# Reading a nanobody interface on enoyl-CoA hydratase

The nanobody covers a patch of helices, strands and loop on an alphaproteobacterial enoyl-CoA hydratase, where nonpolar side chains lie among charged ones. Nothing here is measured in a lab: structures and outcomes alike are computed.

Target: MSTVTTDCLLYTRHSTEGVAEITFNRPTCMNALNLDMAAAFAEAATAAANDPKVRVLVLTGRGTSFMSGGDIHAFHKLLSAPAAERRDHIARLIDFTHQAVTALRRMEKPVIAGIHGTAAGPGIGITLACDLVVASDRAVFQMAYGPLGTTPEAGATHALPRLVGSRRAAELALLDRRLTALEALELGIVNRICPAPMLAEETRCVARKLACGAANASGRTKRLLYLSLEHNFQQQLAAERETFLSAIDSGEFAEGITAFVERRKPFFGQC

Starting nanobody: QVQLVESGGGLVQPGRSLRLSCAASGYDIKNHRTAWYRQAPGKQRELVASIFASGSTKYADSVKGRFTISRDNGKNTVYLQMNSLKPEDTAVYYCNVGFLQYWGQGTQVTVSS

Computed backbone of the complex, before any changes:
């Protein structure tokens, strides 16, 4: 296990398990997203995407909340700065955040969020960019942009209507509806809820199960699932055909088939 | 391919100054954390100073007030200005980016009378 710290973010590699973890590390301000955290997040997500020893990425937060919003105190200070300086700072913040969620979505590896406390503003947007979400039964979710006179970020306006439908997305974004963990589960934002003390172990359990699987097959499956949002039926069948045929010459396919015939558990290089 | 080249080390007397440079290629220091680490013989590598995307900085307690990290984004280069050097600052100094993934070869700093 190795942990790399920037002041605002931890990047931990459990190399023997094939799991990497990104932990937001501004607990005294409920992990409010600032420029340095966004830059570190983009770098860590890109590092995980490109590291062949990483099979699964987990996102968590230190302290009492996952991420309660953007750093509003930083924005308040920028109101006194020249307009060009304010624009450049916020544009960089947006660009880093978008780079990070692009890496999460495009990496051919499962990304799991463990959500506790509040996920608001960019916190809910980052949650929506993950493939699987485990939440504490006490977690709450909120868009939280309207009262600040601004608009959503982190890919939320793309992901949210695709997960909950356009009518529910409008309610959440325009009326700023706050969701309990149970409501988020019912809407399909969260895959599983658990008692708050069990969140870390439940999240690790899901991550280890995925890391033990066929990593290339899992990543390609993720890609196919997201392609379906943009493809018509025939385009998607063509993608399925190409992806399946690219897998049949792989060691994973040979092991999976052989293990089935031999009535044993397959070994995909992990666990 | 990411490359980091440290330079500026040497032998100096206590109380003197050195300026280390880390020239980066294949990696944009403007948008990322860059850090200086050091490793004395027989000891673990330790963080000395960091500069972040915002330009904010952080220092180990042992070097606060004596060392200054800075950068020139146009040259894609990070600097460590080391003033009031002490014998305990003797180490190989390394530039790091990418969450300990990318390291330079290091530059030796020796402080002795």
């Amino acid at each position: 296990m190795s942990t790399v710290t920037t002041d605002c973010l931890l990047y931990t590699r459990h190399s023997t398990e094939g799991v990497a973890e990104i932990t937001f590390n501004r607990p005294t301000c409920m992990n409010a997203l600032n420029l340095d955290m966004a830059a570190a997040f983009a770098e860590a997500a890109t590092a995980a995407a490109n590291d062949p020893k990483v099979r699964v990425l987990v996102l968590t937060g230190r302290g009492t909340s996952f991420m309660s919003g953007g750093d509003i105190h930083a924005f308040h200070k920028l109101l006194s700065a020249p307009a060009a300086e304010r624009r450049d700072h916020i544009a960089r913040l947006i660009d880093f955040t978008h780079q990070a969620v692009t890496a999460l979505r495009r990496m051919e590896k499962p990304v799991i969020a463990g959500i506790h406390g509040t996920a608001a503003g960019p916190g809910i947007g980052i949650t929506l960019a993950c493939d699987l979400v485990v939440a504490s039964d006490r977690a709450v979710f909120q868009m939280a942009y309207g009262p600040l006179g601004t608009t959503p970020e982190a890919g939320a306006t793309h992901a949210l209507p695709r997960l909950v439908g356009s009518r529910r997305a409008a309610e959440l974004a325009l009326l700023d509806r706050r969701l309990t963990a149970l409501e988020a589960l019912e809407l399909g934002i969260v895959n599983r809820i658990c008692p708050a003390p069990m969140l870390a172990e439940e999240t690790r359990c899901v991550a280890r199960k995925l890391a033990c699987g066929a990593a290339n097959a899992s990543g390609r499956t993720k890609r196919l699932l997201y392609l379906s949002l943009e493809h018509n039926f025939q385009q998607q069948l063509a993608a399925e055909r190409e992806t399946f045929l690219s897998a049949i010459d792989s060691g994973e396919f040979a092991e999976g088939i052989t293990a089935f015939v031999e009535r044993r558990k397959p070994f995909f290089g992990q666990c | 391919q990411v490359q980091l080249v440290e330079s500026g080390g040497g032998l100096v007397q206590p109380g003197r100054s050195l300026r280390l440079s880390c020239a980066a290629s294949g990696y944009d220091i403007k948008n990322h954390r860059t850090a200086w680490y050091r490793q004395a013989p027989g000891k673990q590598r330790e963080l000395v100073a960091s500069i972040f995307a915002s330009g904010s900085t952080k220092y180990a307690d042992s070097v606060k007030g004596r060392f200054t990290i800075s950068r020139d984004n146009g040259k894609n280069t990070v600097y460590l200005q080391m003033n009031s050097l002490k014998p305990e600052d003797t180490a190989v100094y390394y530039c790091n980016v990418g969450f300990l993934q990318y390291w330079g070869q290091g530059t030796q700093v020796t402080v002795s009378s």

Numbering is sequential along each chain, not an antibody scheme. Replaced residues belong to the binder, and the residues they touch belong to the target. Each candidate faces the incumbent, the best design so far.

## 1. Lys30→Arg/Gln101→Gly

Q: In CDR1, Lys30's backbone hydrogen-bonds to target Arg92; CDR3's Gln101 has no steady contact. Is this pair positive, negative or null for predicted affinity?

A: Positive, most likely, and both replacements carry forward. Arg30 keeps the bond, packs against Arg92 despite their like charges, and forms a salt bridge with Asp88. Gly101 touches nothing, while binder Leu100 gains Ala47. The bridge plausibly helps, but neither replacement is tested alone.

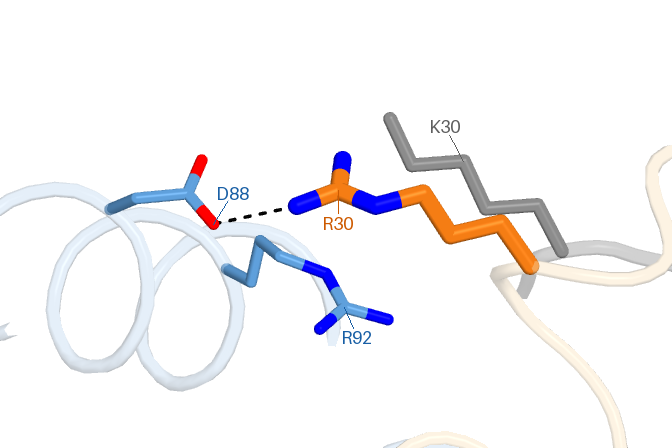
Lys30→Arg beside target Asp88 and Arg92, with the old side chain gray, the new one orange and target residues blue. These views use one predicted model apiece and draw its polar contacts as dashes; the description keeps to bonds found in a majority of the models.

## 2. Thr34→Pro

Q: Imagine changing only CDR1's Thr34, which has no steady target contact. How would predicted affinity compare?

A: Lower than the incumbent's. Pro34 makes no contact either, and small shifts elsewhere do not explain the loss. Proline may distort the backbone supporting the loop.

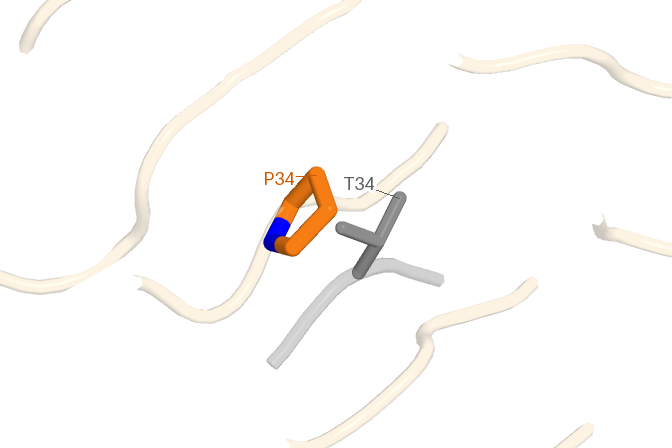
Thr34→Pro, with no target residue close enough to draw.

## 3. His32→Asp

Q: CDR1's His32 packs against Glu43 and hydrogen-bonds to it. This replacement would impair recognition: true?

A: True; predicted recognition falls sharply, and the model finds no reliable binding arrangement. Aspartate probably puts a repelling negative charge beside Glu43.

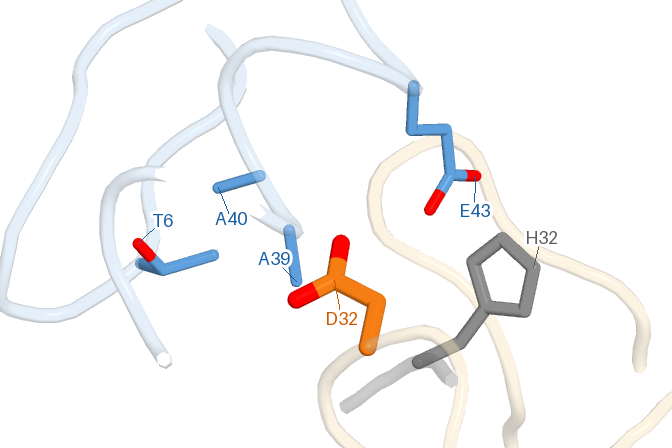
His32→Asp with target Thr6, Ala39, Ala40 and Glu43.

## 4. Tyr27→Pro/Leu100→Phe

Q: CDR1's Tyr27 hydrogen-bonds to Glu43. CDR3's Leu100 contacts Val4, Tyr11 and Ala47, and its backbone bonds to Glu43. Positive, negative or null for predicted affinity?

A: Null, most likely, so the incumbent stays. Pro27 loses the hydrogen bond, while Phe100 keeps leucine's contacts and adds packing on Glu43 and Ala44. The changes may offset each other, or both may matter little.

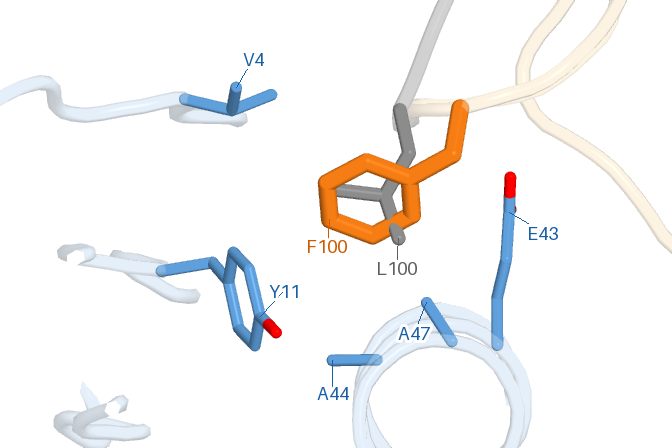
Leu100→Phe with target Val4, Tyr11, Glu43, Ala44 and Ala47.

## 5. Phe52→Leu/Gly101→Ser

Q: CDR2's Phe52 rests against Asp7 and Asp36; Gly101 has no steady contact. With both replaced, how would predicted affinity compare?

A: Lower than the incumbent's. Leu52 reaches only Asp36, binder Ser56 loses its hydrogen bond to that residue, and Ser101 touches nothing. The ring may span this surface better, though serine could share responsibility.

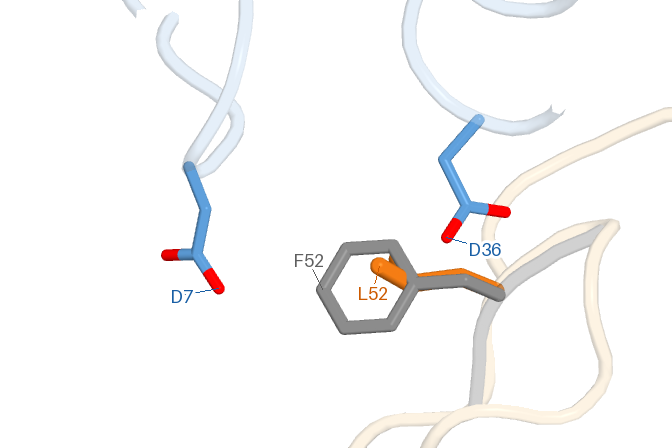
Phe52→Leu with target Asp7 and Asp36.

## 6. Phe99→Trp

Q: CDR3's Phe99 nestles among Val4, Thr5, Thr6, Leu9, Tyr11, Glu43 and Ala44, with a backbone bond to Glu43. Tryptophan would impair recognition: true?

A: True, predicted recognition suffers. Trp99 keeps the backbone bond but loses Thr5, Thr6 and Leu9. The larger ring probably cannot settle as snugly.

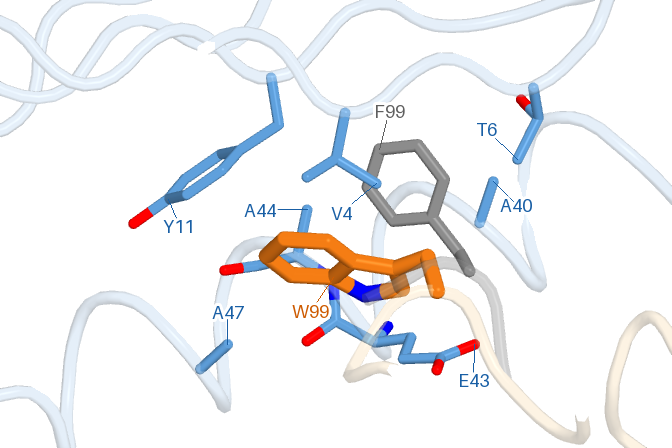
Phe99→Trp with target Val4, Thr6, Tyr11, Ala40, Glu43, Ala44 and Ala47.

## 7. Phe99→Arg/Leu100→Arg

Q: These CDR3 neighbours both cover Val4 and Tyr11 and make backbone bonds to Glu43. Are two arginines positive, negative or null for predicted affinity?

A: Strongly negative, most likely. No dependable complex emerges. Despite the nearby acidic Glu43, burying charges against this largely nonpolar patch is probably costly.

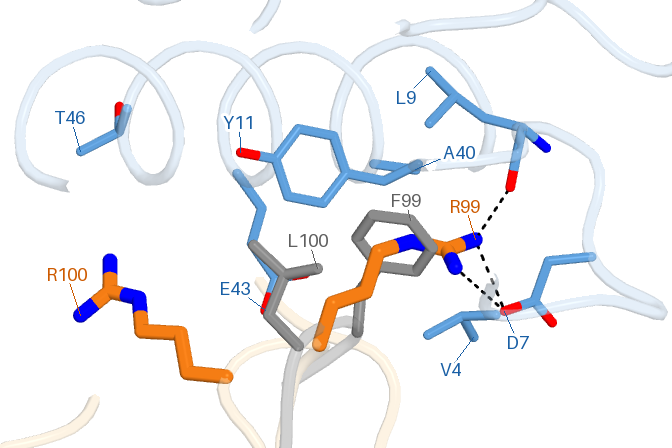
Phe99→Arg/Leu100→Arg with target Val4, Asp7, Leu9, Tyr11, Ala40, Glu43 and Thr46.

## 8. Arg33→Val/Gly98→His

Q: CDR1's Arg33 only grazes Thr6, and CDR3's Gly98 just brushes Glu43. Imagine replacing both: how would predicted affinity compare?

A: Far lower, with the binder's placement left uncertain. Such faint contacts do not explain the drop. Histidine may crowd a space suited to glycine, or Arg33 may support the loops.

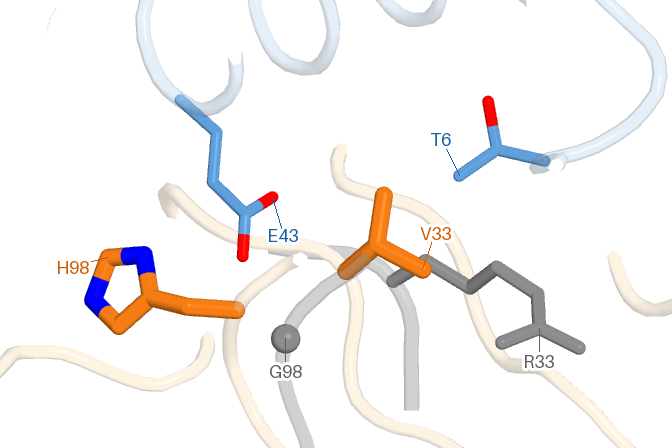
Arg33→Val/Gly98→His with target Thr6 and Glu43.

## 9. Ala53→Val

Q: CDR2's Ala53 touches Phe96, and its backbone bonds to Asp36 and Arg92. Valine would impair recognition: true?

A: Not true; predicted recognition improves, and Val53 joins the incumbent. It keeps Phe96 and the Asp36 bond and adds Leu35 and Ala39. Filling this nonpolar hollow apparently outweighs losing the Arg92 bond and binder Tyr27's bond to Glu43. Binder Leu100 also shifts from Ala47 to Ala44.

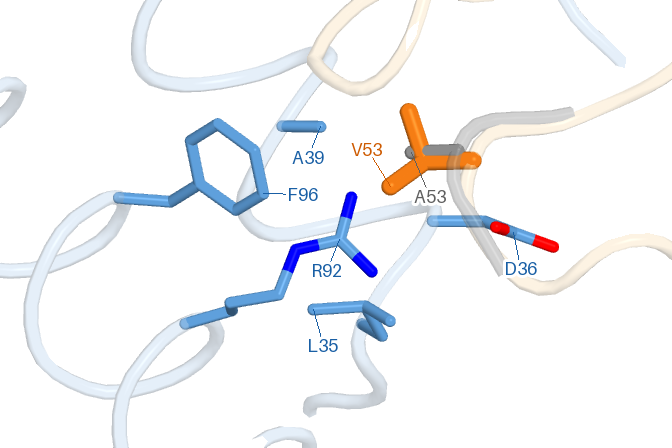
Ala53→Val with target Leu35, Asp36, Ala39, Arg92 and Phe96.

## 10. Asn31→Ile/Ser54→Lys

Q: CDR1's Asn31 leans on Phe96; CDR2's Ser54 hydrogen-bonds to Asp36 through backbone and side chain. Positive, negative or null for predicted affinity?

A: Strongly negative, most likely. The model cannot place this candidate with confidence. Lysine complements Asp36 in charge but may be too long to replace serine's close bond; isoleucine could also be responsible.

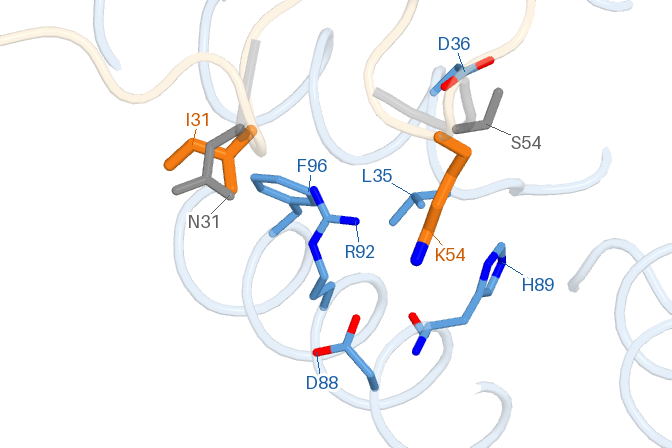
Asn31→Ile/Ser54→Lys laid onto the earlier design's pose, with target Leu35, Asp36, Asp88, His89, Arg92 and Phe96.

## 11. Leu100→Ala/Gly101→Trp

Q: Leu100 now lies against Val4, Tyr11, Glu43 and Ala44, while Gly101 skims Glu43. With both replaced, how would predicted affinity compare?

A: Lower than the incumbent's. Neither new residue holds a steady contact. Alanine is probably too short to cover the patch, and tryptophan offers no visible compensation.

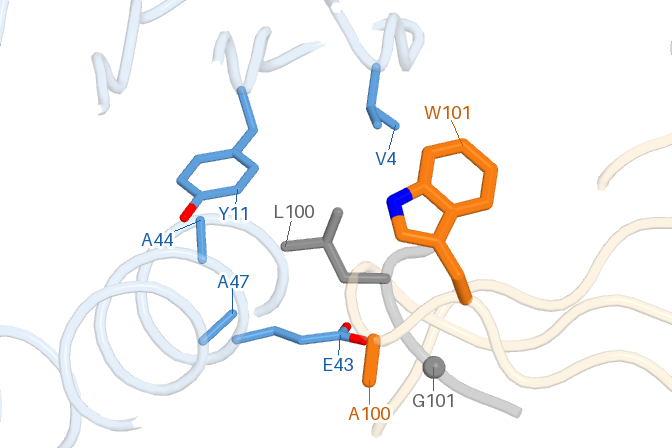
Leu100→Ala/Gly101→Trp with target Val4, Tyr11, Glu43, Ala44 and Ala47.

## 12. Lys58→Tyr

Q: CDR2's Lys58 packs against Asp7 and forms a salt bridge with it. Tyrosine would impair recognition: true?

A: True, and the predicted loss is large. Tyr58 makes no lasting contact, and binder Phe99 loses Ala40. This single replacement suggests that the charge pair is an important anchor.

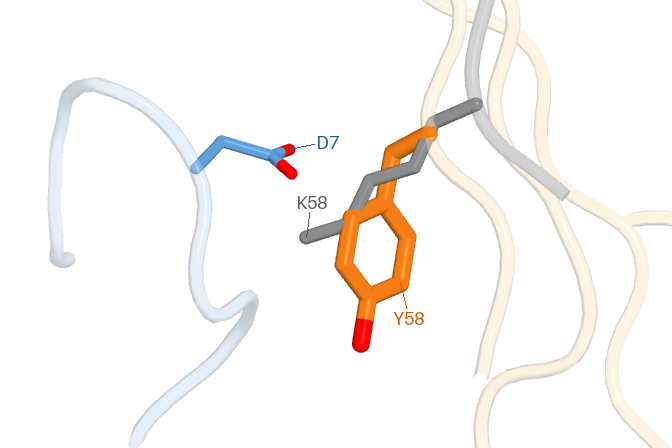
Lys58→Tyr with target Asp7.

## 13. Leu100→Tyr

Q: Leu100 still covers Val4, Tyr11, Glu43 and Ala44, with a backbone bond to Glu43. Is tyrosine positive, negative or null for predicted affinity?

A: Negative, most likely. Tyr100 gives up all these contacts and touches only Ala47. Since phenylalanine fits in candidate 4, albeit in a different background, the added hydroxyl may be the obstacle.

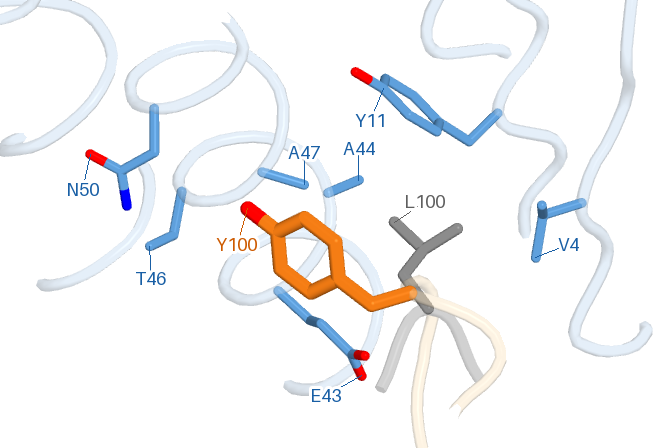
Leu100→Tyr with target Val4, Tyr11, Glu43, Ala44, Thr46, Ala47 and Asn50.

## 14. Tyr27→Ser/Gly101→Leu

Q: Tyr27 and Gly101 each make only glancing contact with Glu43. Imagine replacing both: how would predicted affinity compare?

A: Higher than the incumbent's, and both carry forward. Ser27 has no steady contact, while Leu101 packs against Glu43. Binder Arg30 regains its Asp88 salt bridge, which had lapsed, and binder His32 loses its Glu43 bond. Leucine's packing may help, but the credit cannot be divided.

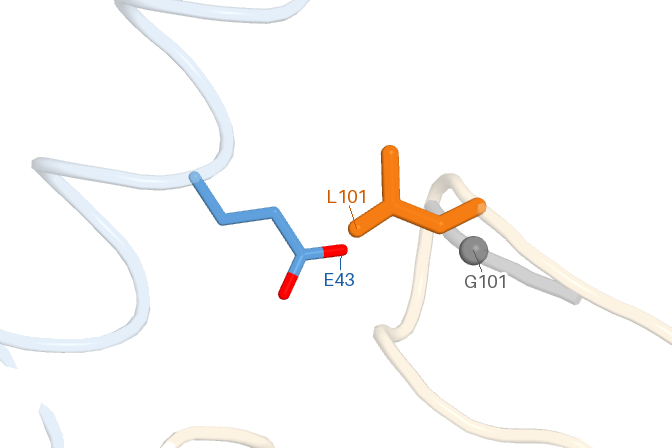
Gly101→Leu with target Glu43.

## What this target wants

Candidate 14 is the best overall, carrying Tyr27→Ser/Lys30→Arg/Ala53→Val/Gln101→Leu. Its interface is modelled confidently, and its predicted binding is far better than the starting design's.

Final nanobody: QVQLVESGGGLVQPGRSLRLSCAASGSDIRNHRTAWYRQAPGKQRELVASIFVSGSTKYADSVKGRFTISRDNGKNTVYLQMNSLKPEDTAVYYCNVGFLLYWGQGTQVTVSS

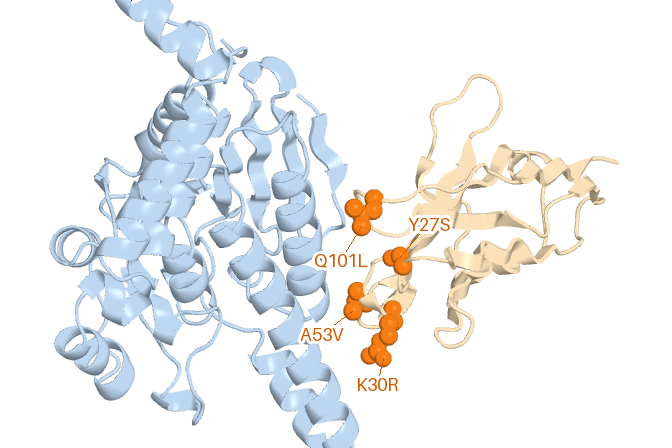
The final complex, with the target pale blue, the binder pale orange and side chains that differ from the start as orange spheres.

The predictions favor nonpolar side chains of fitting size: Phe99 and Leu100 over the target's Val4 and Tyr11 patch, and Val53 among target Leu35, Ala39 and Phe96. They also favor binder Lys58 paired with target Asp7.

On evidence from paired replacements, they support Arg30 near target Asp88, Leu101 against target Glu43, and keeping aromatic Phe52 and small, polar Ser54 by target Asp36.

On the binder, they disfavor acid at 32, proline at 34, tryptophan at 99, tyrosine at 58 or 100, and arginines at 99 and 100 together. Even lightly engaged Arg33 and Gly98 appear risky to replace as a pair.